Researcher: The target is an AdoMet_MTases domain containing protein from an uncultured Caudovirales phage.

Target sequence: MKATKKAWKSATDNLRARQVQRQHTDDNRTAPNVLRDYKLHLQKCGFGESILDVGCGGQFLKTQIPSDVHYIGIDAFPIDGIDTLKLAIEDDESLVLSVDTVCCMAVLDNCRNFDKAIENIKQIAKKNIIILTGIDIEVDQYHTFKLQLEDFSERFKDWNQTHYEELTPKVWLLCYSR

Starting minibinder sequence: MAEYLQELVKLAKKLKEENTPEALEELVEFAVKHASKFSYLEINEEENKIKVRFPDGSPKAAIYIDLR

Folding the sequences together gives this model.
């Protein structure tokens, strides 16, 4: 499952513009959003002592982890001023990394090559893989793939599914361990 | 910080692909030159790993870069 570079770049640019707009309008929100409670998601799944944050963006996940956990954020399109490795998860350079846990928070339905992304995630993660993803969402200006739960179950047959939860309509938390 | 880790990743990938003394020497030279940018940096040739800690991370934990 693979997107063109143009389609991928376009979807990424659109998603970033939406995220900036949301941060501007949501900065004063007081109620927790269940999708943004990454601390709870990490607790449900287990995360070890080191985390790779795939498609990290502004690195919100970093703010949700204990200070004694080592963090690397990777993104194909780093945000200026944020200490991010410029890597796509599909890149062969990413394969030299080894961490306890790989986190993909709202990123896999907006990647360039889903099969390569999953293959690389499974090689990099020593213990846990934590995925927050849209399921059955139409391809549009923000999404490169319409992902189904079967797309994950088929590719994670060799891992133990430790968590499986629809947090809100069409948004799932999936956790695997080995 | 990411700029130095970015170069370590690039050099590690080169060593993994080429597996030459020249690629290893380049990696070691970079690591020695920039060792002060990390709170801990160890190149373990026997295990084929680089162990890295950042100043803002726990001294008990590390990230590994595989050389194999």
């Amino acid at each position: 499952m693979k997107a063109t570079k143009k389609a991928w770049k376009s979807a990424t640019d659109n998603l970033r513009a939406r995220q900036v707009q949301r941060q501007h309008t949501d900065d004063n929100r007081t109620a927790p959003n269940v999708l943004r409670d990454y601390k709870l998601h990490l607790q449900k799944c287990g995360f070890g002592e080191s985390i790779l944050d795939v498609g990290c963006g502004g690195q919100f996940l970093k703010t949700q982890i204990p200070s004694d956990v080592h963090y690397i954020g990777i993104d194909a399109f780093p945000i200026d001023g944020i200490d991010t490795l410029k890597l796509a998860i599909e890149d062969d350079e990413s394969l030299v990394l080894s961490v306890d846990t790989v986190c993909c928070m709202a990123v896999l339905d907006n990647c360039r090559n889903f099969d390569k992304a999953i293959e690389n995630i499974k090689q990099i993660a020593k213990k846990n893989i934590i995925i927050l993803t849209g399921i059955d969402i139409e391809v549009d200006q923000y999404h490169t793939f319409k992902l189904q739960l079967e797309d994950f179950s088929e590719r994670f047959k060799d891992w133990n599914q430790t968590h499986y939860e629809e947090l809100t309509p069409k948004v799932w938390l999936l956790c695997y361990s080995r | 910080m990411a700029e130095y880790l970015q170069e370590l990743v690039k050099l590690a990938k080169k060593l993994k692909e080429e597996n030459t003394p020249e690629a290893l020497e380049e990696l070691v030279e970079f690591a020695v030159k920039h060792a002060s940018k990390f709170s801990y940096l160890e190149i373990n040739e026997e295990e084929n790993k680089i162990k890295v800690r950042f100043p803002d991370g726990s001294p008990k934990a590390a990230i590994y870069i595989d050389l194999r």

Modeller: Every structure and binding outcome here is a computed prediction, not a measurement.

Researcher: The first candidate is A12K. Ala12, in the binder's first helix, rests against the target's Val96. How does predicted binding shift, if at all?

Modeller: It shifts downward, and the model finds no convincing way to dock the variant. A long, charged lysine probably suits this nonpolar spot less well than alanine's methyl group. The starting design remains the parent sequence.

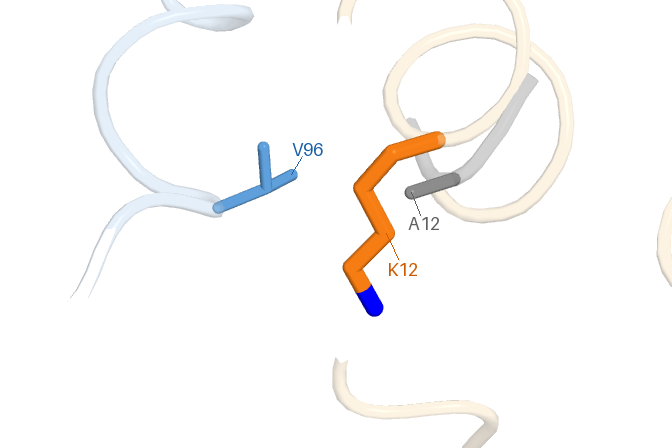
A12K laid onto the earlier design's pose beside target Val96, with the old side chain gray, the new one orange and target residues blue. These views use one predicted model apiece and draw its polar contacts as dashes; the text goes by what most predictions agree on, which may be fewer bonds.

Researcher: In a binder loop, Ala61 touches the target's Glu49 and His70 and hydrogen-bonds to His70 through its backbone. Is A61G predicted to be enhancing, neutral or detrimental?

Modeller: Strongly enhancing. Gly61 loses the side-chain contacts but keeps the hydrogen bond. The binder's Phe54 gains a backbone hydrogen bond to His70, its Lys60 meets Glu49, and its Val9 reaches target Leu97. Removing the methyl group may let the loop settle closer to the target. This becomes the parent sequence.

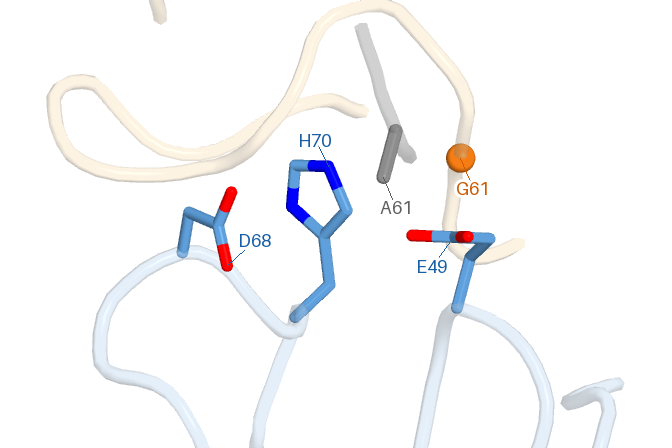
A61G with target Glu49, Asp68 and His70.

Researcher: Arg53, on the binder's second strand, lies against target His70. I claim that R53D and the parent sequence bind about equally in the model. True or false?

Modeller: False; it is predicted to bind far worse, with no reliable placement. Aspartate is probably too short to cover His70, and it brings negative charge toward a region that includes the target's Glu49 and Asp68.

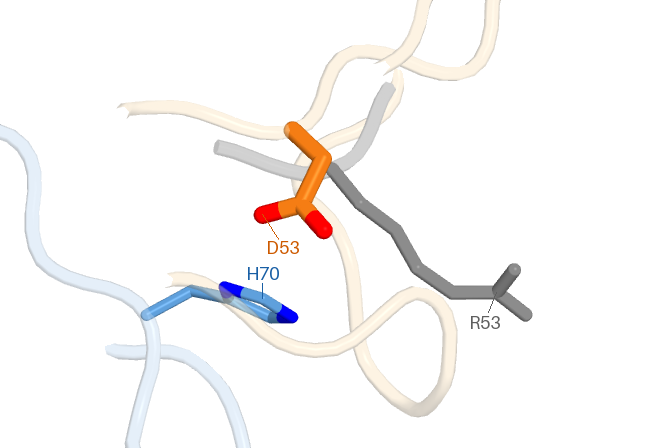
R53D with target His70.

Researcher: Take A2L with L5S, both in the first helix. Binder Ala2 contacts target Asp83 and Thr84, with a backbone hydrogen bond to Asp83, while Leu5 sits against target Ile72 and Leu85. Is this a predicted improvement?

Modeller: No, a large regression, and the docking becomes uncertain. Leucine may crowd position 2, and serine gives up a hydrophobic contact at position 5. Either could be responsible.

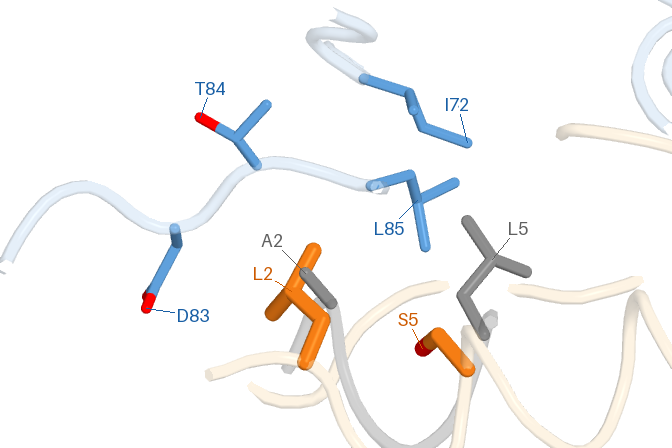
A2L and L5S with target Ile72, Asp83, Thr84 and Leu85.

Researcher: Now Q6E with K60I. The binder's Gln6 touches target Lys86 and hydrogen-bonds to its backbone, and Lys60 lies against target Glu49. Is the variant a weaker or stronger partner in the model?

Modeller: Much weaker, it appears, with no trustworthy complex. Glutamate cannot donate a hydrogen bond as glutamine can, and isoleucine removes a positive charge beside Glu49. Both are plausible costs, but I cannot separate them.

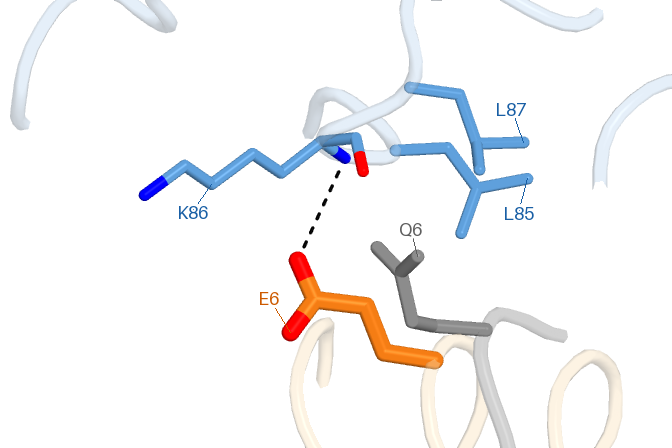
Q6E with target Leu85, Lys86 and Leu87.

Researcher: Val9, in the binder's first helix, nestles against target Glu93, Val96 and Leu97. True or false: with V9A, predicted binding falls below that of the parent sequence.

Modeller: True, it is expected to bind less well. Ala9 only grazes Glu93 and Val96 and no longer reaches Leu97. Valine's branches seem to fill a largely hydrophobic space that alanine leaves partly empty.

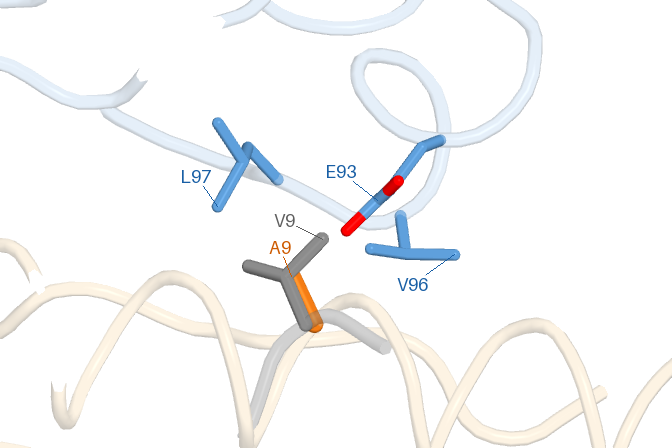
V9A with target Glu93, Val96 and Leu97.

Researcher: Binder Gly61 makes just its backbone hydrogen bond to target His70. Which way, if any, does G61M move predicted binding?

Modeller: Sharply downward, and the model cannot place the binder with confidence. Glycine beats both alanine and methionine here, suggesting that the loop has little room for any side chain against the target's strands.

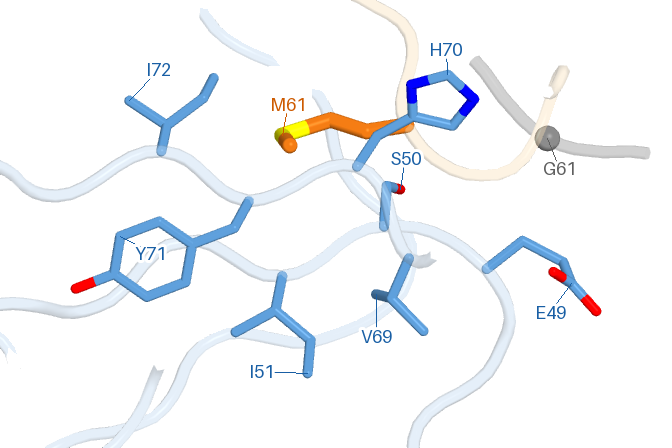
G61M laid onto the earlier design's pose, near target Glu49, Ser50, His70 and Ile72.

Researcher: V9G returns to the binder valine that contacts target Glu93, Val96 and Leu97. How would you classify its effect on predicted affinity?

Modeller: Highly detrimental, with no dependable docking. The penalty grows as the side chain shrinks from valine through alanine to glycine, which fits a need to fill this space. Glycine may also destabilize the helix.

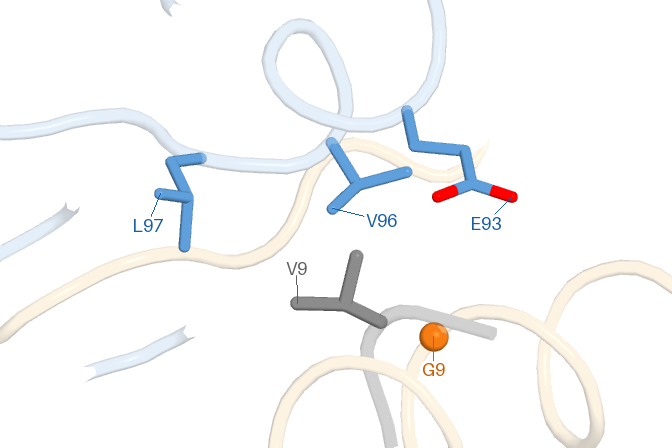
V9G with target Glu93, Val96 and Leu97.

Researcher: Asp66, on the binder's third strand, touches target Val96 and shares a backbone-to-backbone hydrogen bond with it. Suppose I say D66L leaves predicted binding about equal. True or false?

Modeller: False; the variant is predicted to bind better. Leu66 preserves both interactions and also reaches target Ser98, though binder Tyr64 loses contact with target Lys126. A nonpolar side chain is probably a better neighbour for Val96 than a carboxylate. D66L joins the parent sequence.

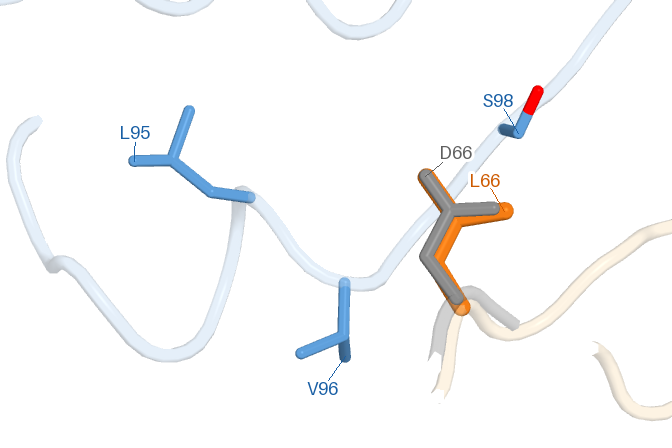
D66L with target Leu95, Val96 and Ser98.

Researcher: Binder Ala2 now touches target Asp83, Thr84 and Leu85, and still has its backbone hydrogen bond to Asp83. Does A2S improve the prediction?

Modeller: No; modelled binding is neither better nor worse. Ser2 adds hydrogen bonds to Asp83 and the Thr84 backbone but loses Leu85. The new bonds may only repay that loss and the cost of taking polar groups out of water. The parent sequence keeps alanine.

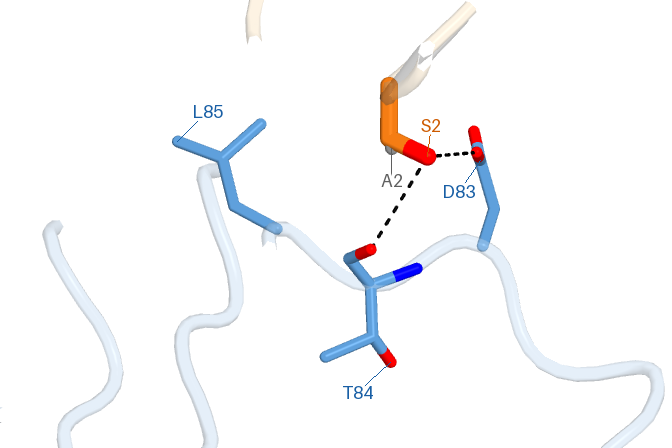
A2S with target Asp83, Thr84 and Leu85.

Researcher: Consider M1H with K16W. The binder's Met1 makes a backbone hydrogen bond to target Asp83, and Lys16, in the first helix, just brushes target Val96. Is the predicted partner weaker or stronger?

Modeller: Weaker, it appears. His1 retains the bond, Trp16 lies against target Leu95 and Val96, and binder Ala12 touches Val96. However, binder Ala2 loses Leu85, and Phe54 loses both its contact and its hydrogen bond with His70. The binder may shift at the expense of those interactions, though neither mutation can be singled out.

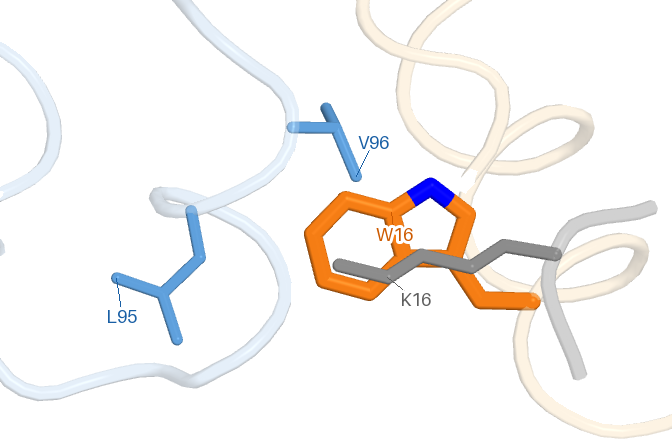
K16W with target Leu95 and Val96.

Researcher: Next is F54V with I65V. Phe54, in a binder loop, covers target His70 and Ile72 and makes a backbone hydrogen bond to His70. Ile65, on the third strand, touches target Val96. True or false: the variant falls short of the parent sequence in predicted binding.

Modeller: True, by a wide margin. Val65 still touches Val96, but Val54 only skims target His70 and Tyr71, without the hydrogen bond. Binder Ser58 gains a hydrogen bond to the target's Asp68 backbone, while Ala2 loses Leu85 and Lys60 loses Glu49. The contacts point toward the missing aromatic ring, but I65V could contribute too.

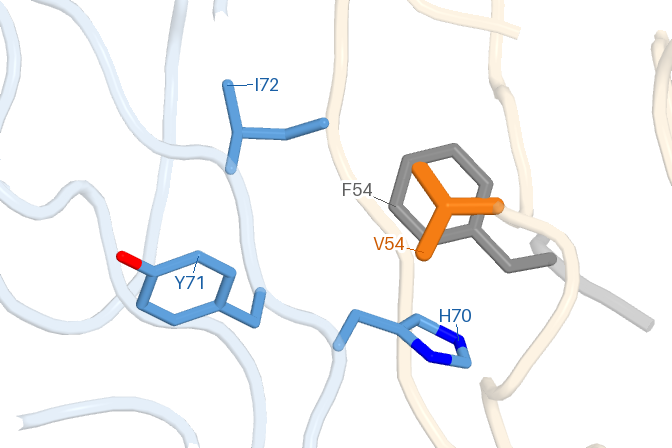
F54V with target His70, Tyr71 and Ile72.

Researcher: Binder Gly57, in a loop, lightly touches target Asp68 and His70. Leu66 contacts target Val96 and Ser98 and bonds to the Val96 backbone. How does predicted binding shift with G57H and L66S together?

Modeller: Steeply downward. His57 makes fuller contact with Asp68 and His70, and Ser66 keeps its Val96 interactions but loses Ser98. Binder Ala2 also loses Leu85, and Phe54 loses Ile72. Replacing glycine might strain the loop, and serine offers Val96 little hydrophobic surface. Their shares of the loss are unknown.

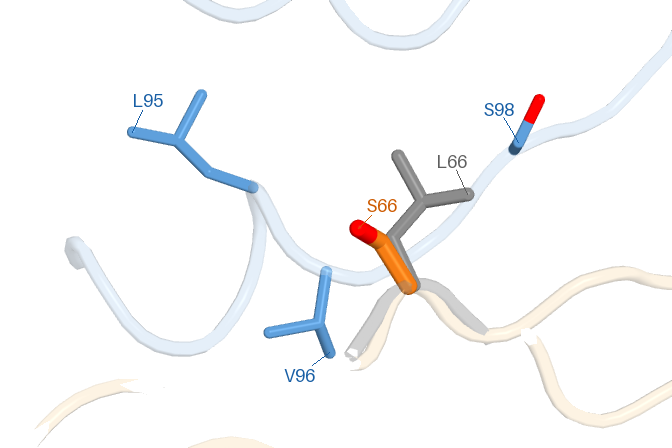
L66S with target Leu95, Val96 and Ser98.

Researcher: What about L5I with L66V? Binder Leu5 meets target Ile72 and Leu85, and Leu66 meets Val96 and Ser98. Is the predicted effect enhancing, neutral or detrimental?

Modeller: Neutral. Ile5 touches only Leu85, and Val66 keeps the Val96 contact and backbone bond without reaching Ser98. Staying hydrophobic may matter more at these positions than exact shape. The parent sequence retains both leucines.

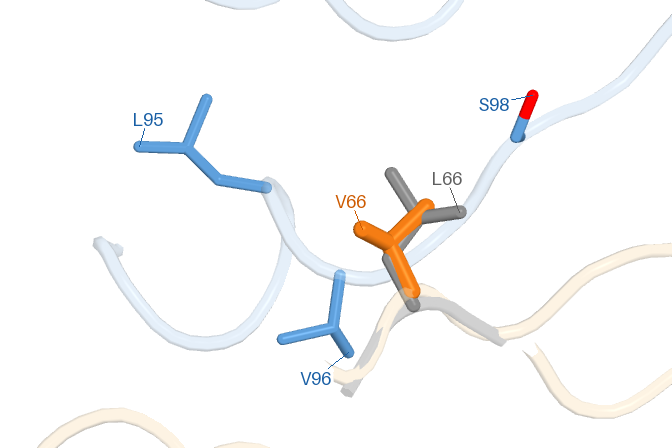
L66V with target Leu95, Val96 and Ser98.

Researcher: Asn48, on the binder's second strand, has no consistent target contact, and Asp56, in a loop, only grazes target Ser67 and Asp68. My claim is that N48M with D56G roughly matches the parent sequence in predicted binding. True or false?

Modeller: False; the model has it binding better. Met48 still makes no lasting contact, and Gly56 grazes the same residues. Elsewhere, binder Ala12 now rests on Val96 and Tyr64 regains Lys126. Removing a negative charge near Asp68 or loosening the loop could help, but the contacts at the mutated sites do not explain the gain or assign it to either mutation. Both enter the parent sequence.

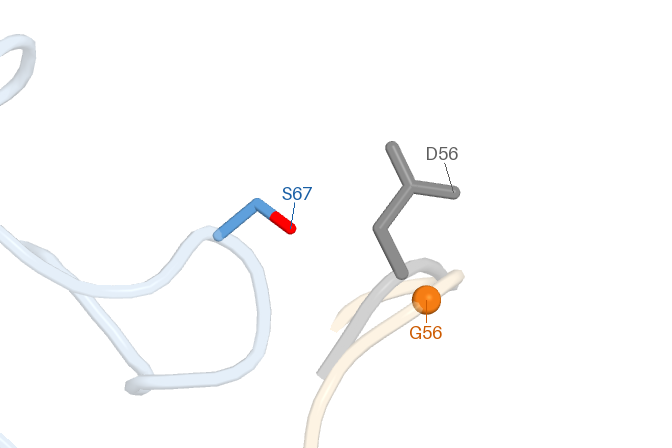
D56G with target Ser67.

Researcher: With binder Ala12 against target Val96, is A12F a predicted improvement?

Modeller: No, a severe regression. Phe12 has no stable contact with the target. Binder Ser58 gains a hydrogen bond to Glu49 and Leu67 touches Val96, but Leu5 loses Leu85 and Gln6 loses its hold on Lys86. Together with A12K, this suggests that a large side chain here keeps the helix from seating properly.

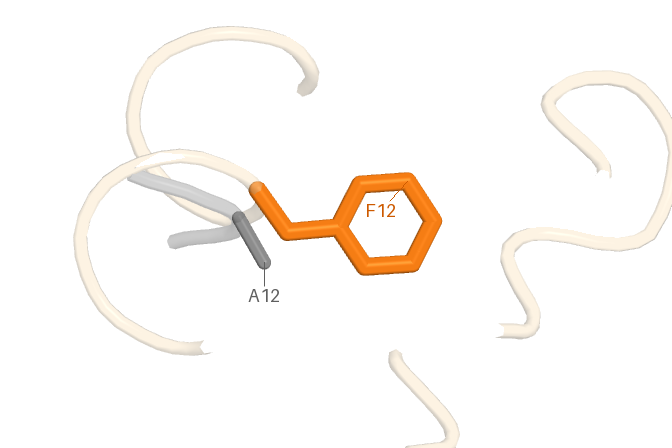
A12F, with the old binder laid onto the new pose and no target residue close enough to be drawn.

Researcher: Lys10, in the binder's first helix, makes no regular contact with the target. Does K10L give a weaker or stronger partner in the model?

Modeller: Apparently neither. Leu10 merely brushes target Glu93, so the position probably lies too far toward the rim to contribute much. Lysine stays.

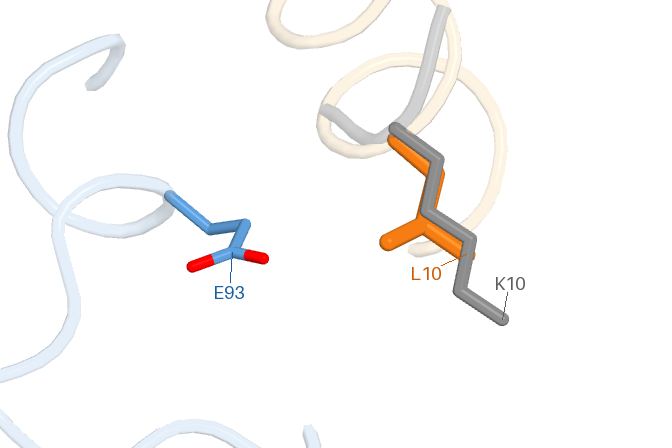
K10L with target Glu93.

Researcher: Binder Arg53 still lies against target His70. True or false: with R53K, the binder is expected to bind less well than the parent sequence.

Modeller: False; predicted binding is about as good. Lys53 keeps the His70 contact. Since aspartate fares so poorly, a long, positive side chain seems to be what suits this position, though length and charge are not separated. The parent sequence keeps arginine.

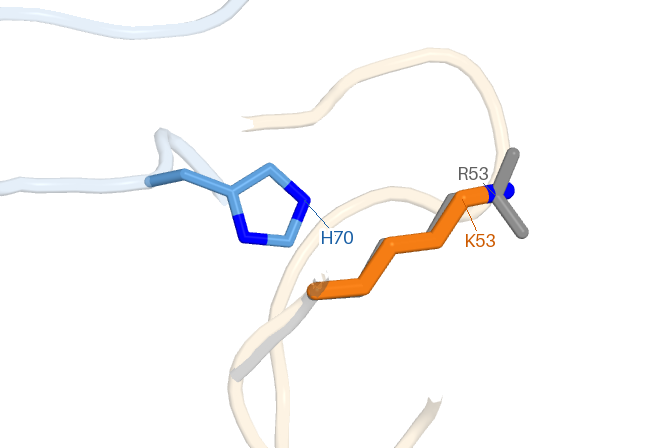
R53K with target His70.

Researcher: Which design comes out best overall?

Modeller: The one carrying N48M, D56G, A61G and D66L. It is predicted to bind far better than the starting design, with a confidently modelled interface.

Final sequence: MAEYLQELVKLAKKLKEENTPEALEELVEFAVKHASKFSYLEINEEEMKIKVRFPGGSPKGAIYILLR

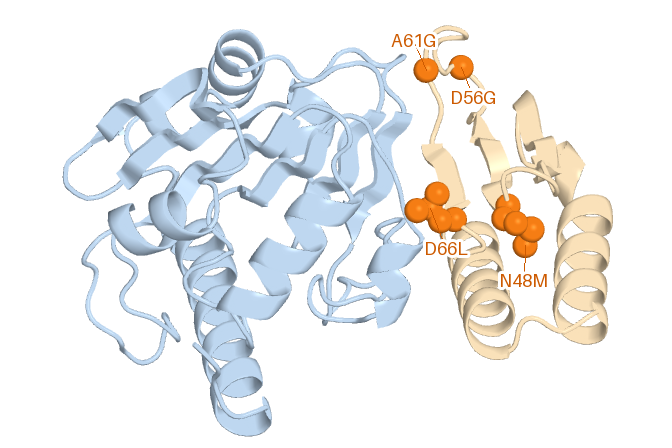
The whole final complex, with the target pale blue, the binder pale orange and side chains that differ from the start as orange spheres.

Researcher: What does this target want from a binder?

Modeller: The predictions favor a close fit in two regions. Around the target's His70, they favor glycine at binder position 61 and arginine or lysine at 53. They also support keeping Phe54 over His70 and Ile72, although it is only changed alongside another mutation.

Around the target's Val96, they favor valine over smaller residues at binder position 9, a small alanine at 12, and a hydrophobic residue such as leucine at 66. The binder's third strand makes backbone hydrogen bonds to Val96 and Ser98, with Ile63 and Ile65 supplying nonpolar contacts.

Toward the target's Asp83 to Lys86 loop, alanine and serine both suit binder position 2. Paired mutations give more tentative support to leucine or isoleucine at 5, to keeping Gln6 and Lys60, and to Met48 with Gly56.

The predictions argue against bulk at 12 or 61, aspartate at 53, and shrinking 9. Extra contacts alone do not guarantee better predicted binding, especially when they come at the cost of those around His70.